Designing an antibody Fv against an Aeromonas DUF3862 protein

The target is a DUF3862 domain-containing protein from Aeromonas, possibly just one domain of it.

Target sequence: MKQIMIGALVALLLTGCSKLNRDNYDKLKMGMTYAQASEILGKAERCDDALGTTSCVWGGEGKNIKIRFIADKATFFSSEGIN

The site combines strand residues, including T53, S55, K66, I67, R68, I70 and F76, with the loop residues L51, G52, A71 and D72. The binder is an antibody Fv, numbered sequentially along each chain.

Starting design: VH: QVQLQESGPGLVKPSETLSLTCTVSGGSISSSLYSWGWIRQPPGKGLEWIGSISSSGTTYYNPSLKSRVTISVDTSKNQFSLKMNSMTAADTAVYYCARTSFTPASSFDDLVTPYSDYWGQGTLVTVSS VL: QSALTQPPSVSGAPGQRVAISCTGSSADSGGLNVVHWYQQLPRTAPKLLIYGNDKRASGVPDRFSGSQSGTSASLVITGLQPEDEADYFCQSVDFNRKNQVFGTGTKVTVL

In silico complex, binder last:
């Protein structure tokens, strides 16, 4: 039980963190769709949609990449804690 | 300057489908900065948002109208369209097309909300026997 | 769909100040977030007046100003002119219902 929970938590962290690096961040370009960004970063951990805007987060506190999409096109990028 | 012009029938019979087209000139409907919307106003009353569509075809609808509304875009004609099924007398209104813009943001946490920065002149649609 | 609440009418003499409130429903006061304002002159389409709470659209005179605090927003017209006689609508977003919501409208009469 305890080892299974620890292994599952570590796998989630490693999966989320392995694509969050400087090389992948530098591949992101203005005007990308979510699908194009997802080819680089994988599935976002969270996306919030507000009537034509979508704000997505990869990773979590301390290590993340954030992309805002307006009319389905990336317009804002930020990163925290990536190499 | 961007201009929008509605076209379509001014009279629709009850239970039939309204079909309107908005022609955009002075700018490209394919711009990634905008969506394209429909708003209506019953005579002497307030404004009701119907829905919007991005240049890539993603649609957003007023939940109270969603079951009978379809918005589509034709980028080759620089046009977008509204279809509304099952029209009733309560649907009599001036129908506007509009360009949907979004508030600027300086950080990821700023709220970005839509607004209509350019409007067509509107077209009256009457639902009558 | 709940409309945002505005007074039905306000009036003022030329040169005076009028203010128009825009409030969200208390049941839905997860809040009035960002507010936009439109002017509708008689028998014309609405025109963007203020966006992003306080930013004037291109060509809008500086006698028009907007502000937002809590569940309320305000449009203020100073130096009221006869051509300001129109209907004014606020607009915001209901994020829970995923809808754009307009206010009930305010008729400004210039005396």
């Amino acid at each position: 039980m305890k080892q299974i929970m620890i292994g599952a938590l570590v796998a989630l962290l490693l999966t989320g963190c392995s694509k969050l690096n400087r090389d992948n961040y530098d591949k992101l370009k203005m005007g990308m769709t979510y699908a194009q960004a997802s080819e680089i970063l994988g599935k976002a951990e969270r996306c919030d949609d507000a009537l034509g805007t979508t704000s997505c987060v990869w990773g979590g506190e301390g290590k993340n990449i954030k992309i805002r999409f307006i009319a389905d096109k990336a317009t804002f990028f930020s990163s925290e804690g990536i190499n | 300057q961007v201009q929008l012009q509605e076209s379509g029938p001014g009279l629709v019979k009850p239970s039939e489908t309204l079909s309107l087209t908005c022609t955009v000139s002075g700018g490209s409907i394919s711009s990634s900065l905008y969506s394209w919307g429909w708003i209506r106003q019953p005579p002497g009353k307030g404004l009701e948002w119907i829905g919007s569509i991005s240049s890539s075809g993603t649609t957003y609808y007023n939940p109270s109208l969603k079951s009978r509304v379809t918005i589509s875009v034709d980028t080759s004609k620089n046009q977008f369209s509204l279809k509304m099924n099952s029209m009733t007398a309560a649907d009599t209104a001036v129908y506007y097309c509009a360009r949907t813009s979004f508030t600027p943001a300086s950080s990821f946490d700023d709220l970005v909300t839509p607004y209509s920065d350019y409007w067509g002149q509107g077209t009256l649609v009457t639902v009558s026997s | 769909q709940s409309a945002l609440t505005q007074p039905p009418s306000v009036s003022g003499a030329p040169g005076q100040r009028v203010a128009i409130s825009c409030t969200g429903s208390s049941a839905d006061s997860g809040g009035l977030n960002v507010v936009h304002w439109y002017q509708q002159l008689p028998r014309t389409a609405p025109k963007l007046l203020i966006y992003g709470n306080d930013k004037r659209a291109s060509g809008v005179p500086d006698r028009f100003s907007g502000s937002q605090s809590g569940t309320s927003a305000s449009l203020v017209i100073t130096g009221l002119q006869p051509e300001d006689e129109a209907d004014y609508f606020c607009q915001s977003v209901d994020f829970n219902r995923k809808n754009q919501v307009f206010g009930t409208g305010t008729k400004v009469t210039v005396l």

All structures and binding effects here come from computation, and none has been measured.

1. With heavy-chain S32->A, the complex is predicted to be more tightly bound. In CDR-H1, the serine packs against target K73, which alanine only grazes, while neighbouring heavy-chain L33 gains contact with target I70. That new hydrophobic contact may outweigh the loss. This becomes the running best.

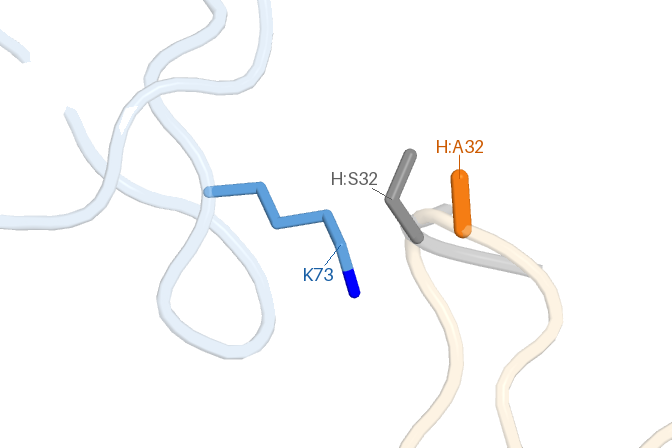
Heavy-chain S32->A beside target K73, with the old side chain gray, the new one orange and target residues blue. Each close-up shows one of several predicted models, with close polar atoms joined by dashes; a bond that most other predictions lack is treated as absent in the text.

2. Heavy-chain Y34->F/S55->I/F102->L is computed to destabilize binding, and is dropped. Y34 and S55 only brush target A71 and K73, respectively, whereas F102 in CDR-H3 rests on target G52, T53 and I70. Leucine may cover that patch less well than a flat ring, but the variant has no reliable pose to check.

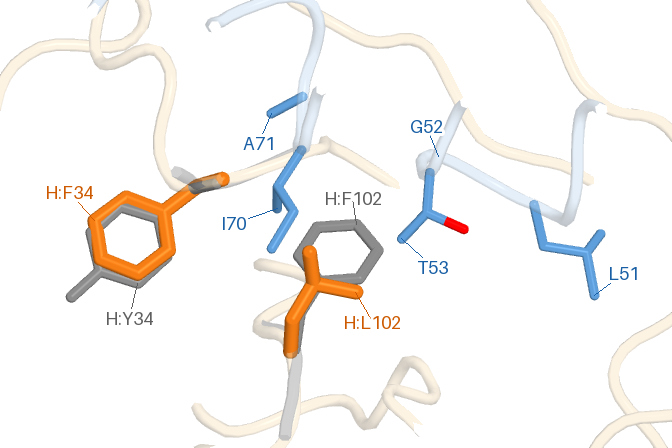
Heavy-chain F102->L/Y34->F, overlaid on the earlier pose, near target G52, T53, I70 and A71.

3. Heavy-chain F102->D/D110->G likely makes a far poorer binder than the running best. Aspartate brings charge to a largely nonpolar patch, and glycine may loosen CDR-H3 where D110 makes a backbone hydrogen bond with target R68. Either could hurt, and the new contacts cannot be resolved.

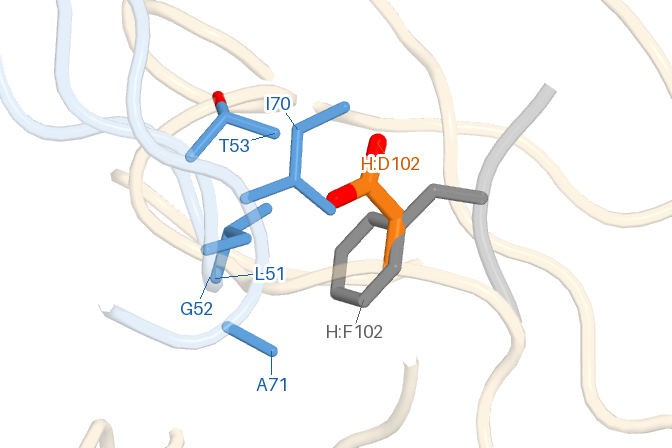
Heavy-chain F102->D, overlaid on the earlier pose, near target G52, T53 and I70.

4. Heavy-chain F102->Y/F108->P/V112->I is predicted to be strongly unfavorable, with no dependable docking. F108 lies across target S55, K66, I67, R68 and F76 and makes a backbone hydrogen bond with R68, while V112 meets target T53, R68 and I70. Proline lacks both the aromatic ring and the backbone NH, making it a suspect, though all three swaps disturb packing positions.

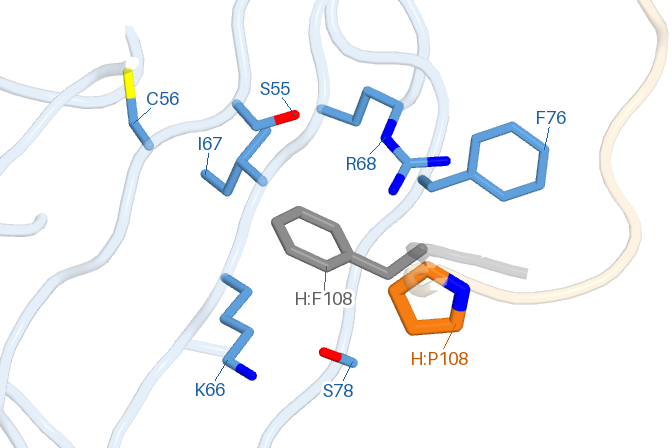
Heavy-chain F108->P with target S55, K66, I67, R68 and F76.

5. Given heavy-chain F102->M/S106->R/F108->Y, the Fv is expected to bind worse. Methionine removes the ring over target I70, tyrosine adds a hydroxyl, and arginine puts a long cation where serine skims target F76, near target K66 and R68. Charge repulsion is conceivable, but the placement is too uncertain to say.

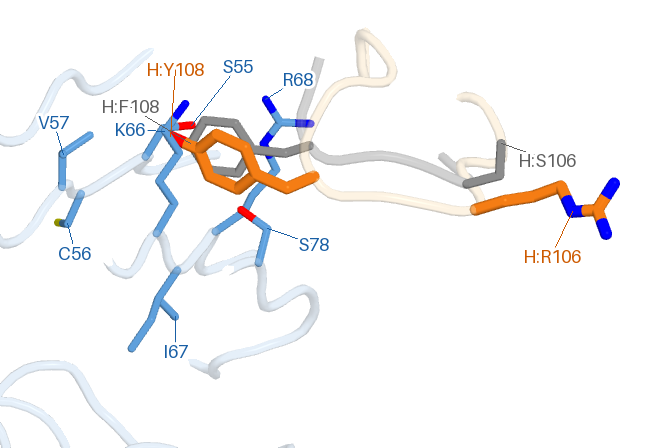
Heavy-chain F108->Y/S106->R with target S55, V57, K66, I67 and R68.

6. With heavy-chain S106->K/V112->L/P114->H, the modelled complex seems much more loosely bound. Position 106 again turns positive, leucine reshapes the contact with target T53, R68 and I70, and CDR-H3 loses a rigid proline at the edge of target L51. No trustworthy pose emerges to separate these effects.

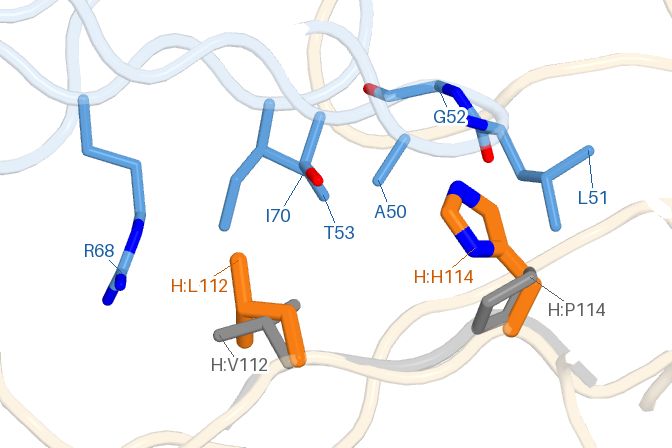
Heavy-chain V112->L/P114->H, overlaid on the earlier pose, near target L51, T53, R68 and I70.

7. For heavy-chain F102->Y/F108->G, the computed verdict is strongly destabilizing. Glycine removes the side chain spanning target S55, K66, I67, R68 and F76, a plausible reason why the Fv finds no settled position. The tyrosine at 102 may contribute too.

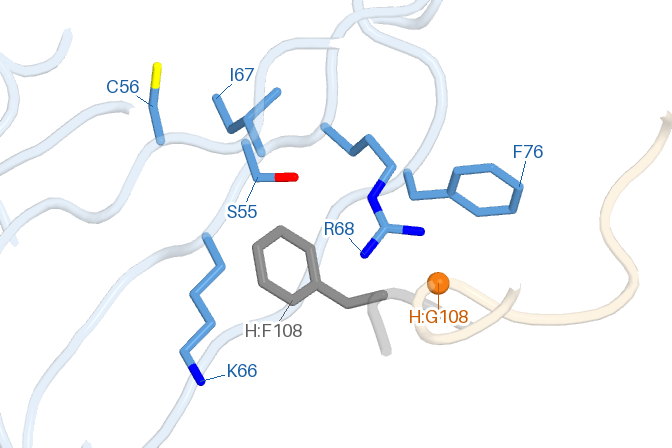
Heavy-chain F108->G with target S55, K66, I67, R68 and F76.

8. Heavy-chain P114->W/light-chain K98->F likely binds far worse than the running best. Both original residues lightly touch target L51, and the CDR-L3 lysine also approaches target D49. Two bulky rings may crowd this edge, or a useful charge attraction may be lost, but the variant cannot be placed with confidence.

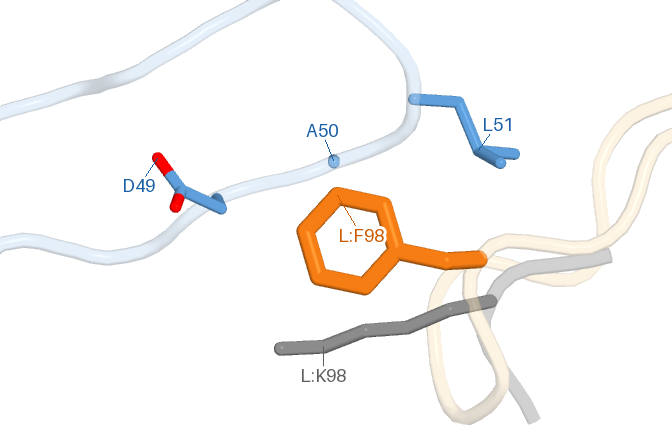
Light-chain K98->F, overlaid on the earlier pose, near target D49, A50 and L51.

9. Heavy-chain Y60->I is predicted to be favorable. The CDR-H2 tyrosine covers target L51 and G52, while isoleucine keeps only L51. An aliphatic side chain suits a leucine partner, though the contacts alone do not explain the gain. The swap joins the running best.

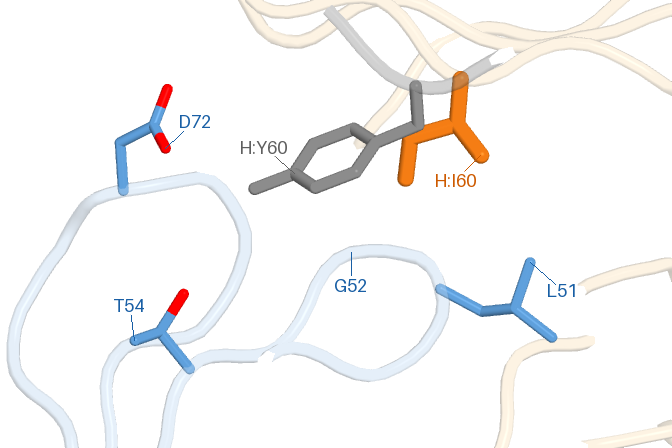
Heavy-chain Y60->I beside target L51 and G52.

10. If the Fv carries heavy-chain F102->H/D109->S/light-chain N99->R, it will likely bind much worse. Histidine makes the ring at 102 polar, serine removes an acid near target R68, and arginine adds charge beside target L51. Each is a plausible cost, and the pose is unresolved.

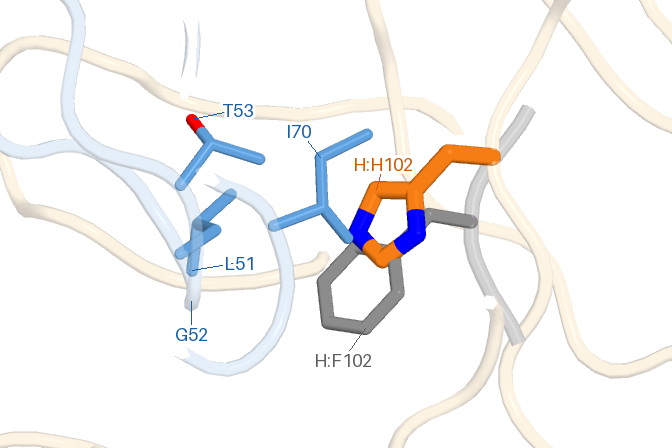
Heavy-chain F102->H with target L51, G52, T53 and I70.

11. With heavy-chain F108->Y alone, the complex is predicted to be more loosely bound. Tyrosine keeps most of the packing and the backbone bond with target R68, but loses target V57, which phenylalanine reaches in the running best. Heavy-chain S107 also loses its backbone bond with R68, while V112 gains target I70. The hydroxyl may fit poorly here.

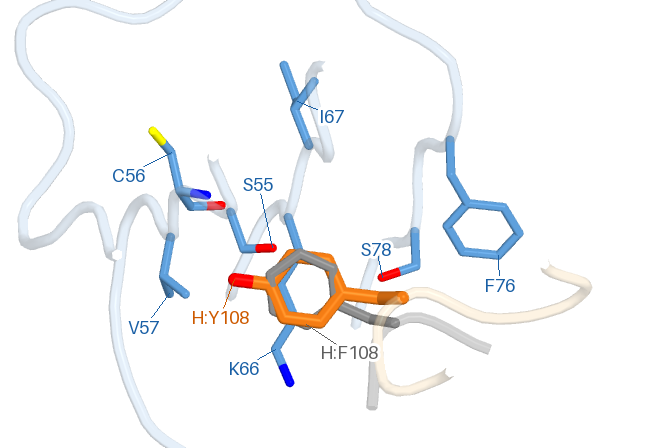
Heavy-chain F108->Y with target S55, V57, K66, I67 and F76.

12. Heavy-chain F102->H by itself is computed to destabilize binding. Histidine holds target I70 but releases G52 and T53, and a new hydrogen bond from heavy-chain S55 to target K73 does not make up the difference. This suggests the patch prefers the larger, nonpolar phenyl ring.

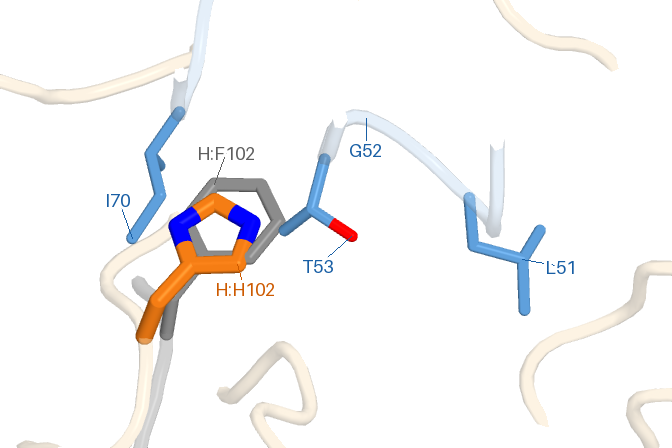
Heavy-chain F102->H alone, beside target G52, T53 and I70.

13. Heavy-chain S35->L/I60->H likely makes a better binder than the running best. Leucine in CDR-H1 packs against target A71, which serine hardly reaches, although heavy-chain S54 gives up its own contact there. Histidine keeps target L51 and recovers G52. Either swap could supply the gain through added packing, and both are carried forward.

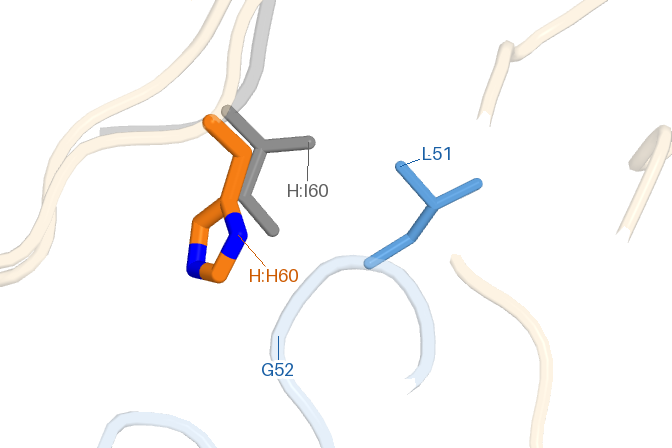
Heavy-chain I60->H beside target L51 and G52.

14. Heavy-chain L33->P/F108->W/light-chain Q100->W is predicted to be favorable. Proline keeps the leucine's contacts with target I70 and T75 and may stiffen CDR-H1. W108 retains the backbone bond and broad packing apart from target V57, while light-chain W100, like the glutamine, only grazes target L51. In the heavy chain, S54 regains target A71, H60 loses L51, and S107 and D110 lose their backbone bonds with R68.

These contacts do not explain the improvement. They also show that the V57 and S107 losses in variant 11 need not be decisive. All three swaps enter the running best.

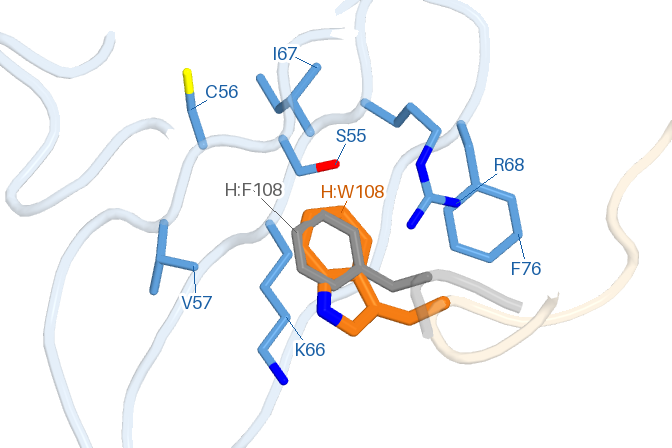
Heavy-chain F108->W with target S55, V57, K66, I67, R68 and F76.

15. Given heavy-chain H60->Y/light-chain N99->D, the Fv is expected to bind about the same. Tyrosine adds target L51 to the histidine's G52 contact, and aspartate stays as marginal to L51 as asparagine. The extra packing brings no clear net benefit, so the running best stands.

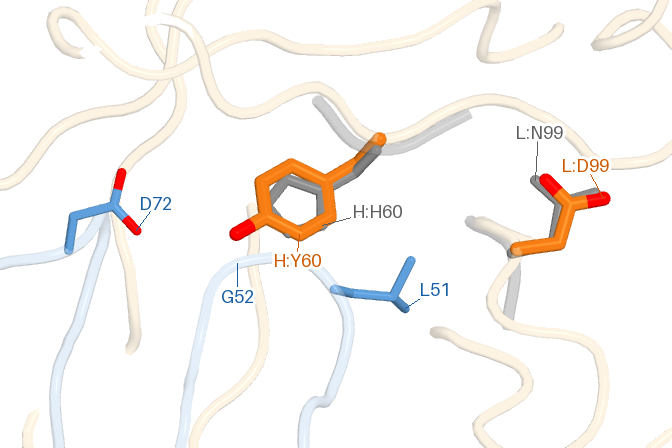
Heavy-chain H60->Y/light-chain N99->D near target L51, G52 and D72.

16. With heavy-chain A105->I, the modelled complex seems just as tightly bound. Isoleucine packs against target R68 and F76, which alanine scarcely reaches, and heavy-chain D110 recovers its backbone bond with R68. The contacts do not reveal why this fails to help, and the swap is not kept.

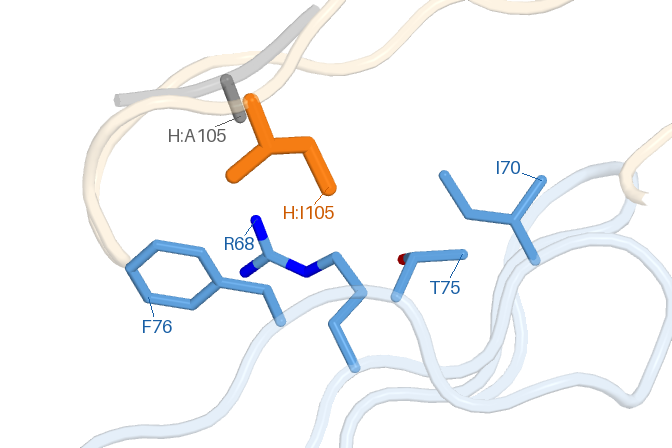
Heavy-chain A105->I beside target R68 and F76.

The overall best is variant 14, carrying heavy-chain S32->A/L33->P/S35->L/Y60->H/F108->W and light-chain Q100->W. It is predicted to bind far better than the starting design, with a confidently modelled interface.

Final design: VH: QVQLQESGPGLVKPSETLSLTCTVSGGSISSAPYLWGWIRQPPGKGLEWIGSISSSGTTHYNPSLKSRVTISVDTSKNQFSLKMNSMTAADTAVYYCARTSFTPASSWDDLVTPYSDYWGQGTLVTVSS VL: QSALTQPPSVSGAPGQRVAISCTGSSADSGGLNVVHWYQQLPRTAPKLLIYGNDKRASGVPDRFSGSQSGTSASLVITGLQPEDEADYFCQSVDFNRKNWVFGTGTKVTVL

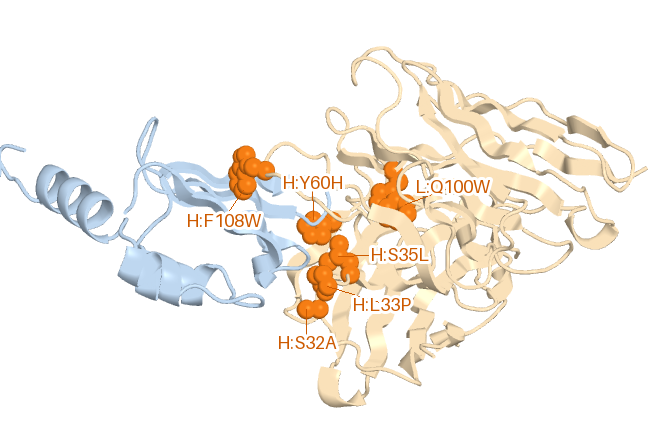
The whole final complex, with the target pale blue, the binder pale orange and side chains that differ from the start as orange spheres.

The predictions favor two aromatic anchors in CDR-H3. Heavy-chain 102 does best as phenylalanine over target G52, T53 and I70. Heavy-chain 108 suits phenylalanine or tryptophan across target S55, K66, I67, R68 and F76, with a backbone hydrogen bond to R68. Heavy-chain V112 packs against target T53 and R68.

Around these, the favored design has a small residue at heavy-chain 32 and nonpolar ones at 33 and 35, the latter pair meeting target I70, T75 and A71. The heavy-chain hydroxyl residues S54, S56 and T58 hydrogen-bond to target D72, while heavy-chain W49 and light-chain V93 and F95 cover target L51 and A50, though none of these is tested by a swap. Heavy-chain 60 accepts isoleucine, histidine or tyrosine.

The clearest things to avoid are heavy-chain H102 and Y108, each predicted to weaken binding alone. Other replacements of heavy-chain F102, proline or glycine at 108, positive charge at 106 and bulky rings at 114 are also suspect, but appear only in combinations. Added contacts do not guarantee better predicted binding.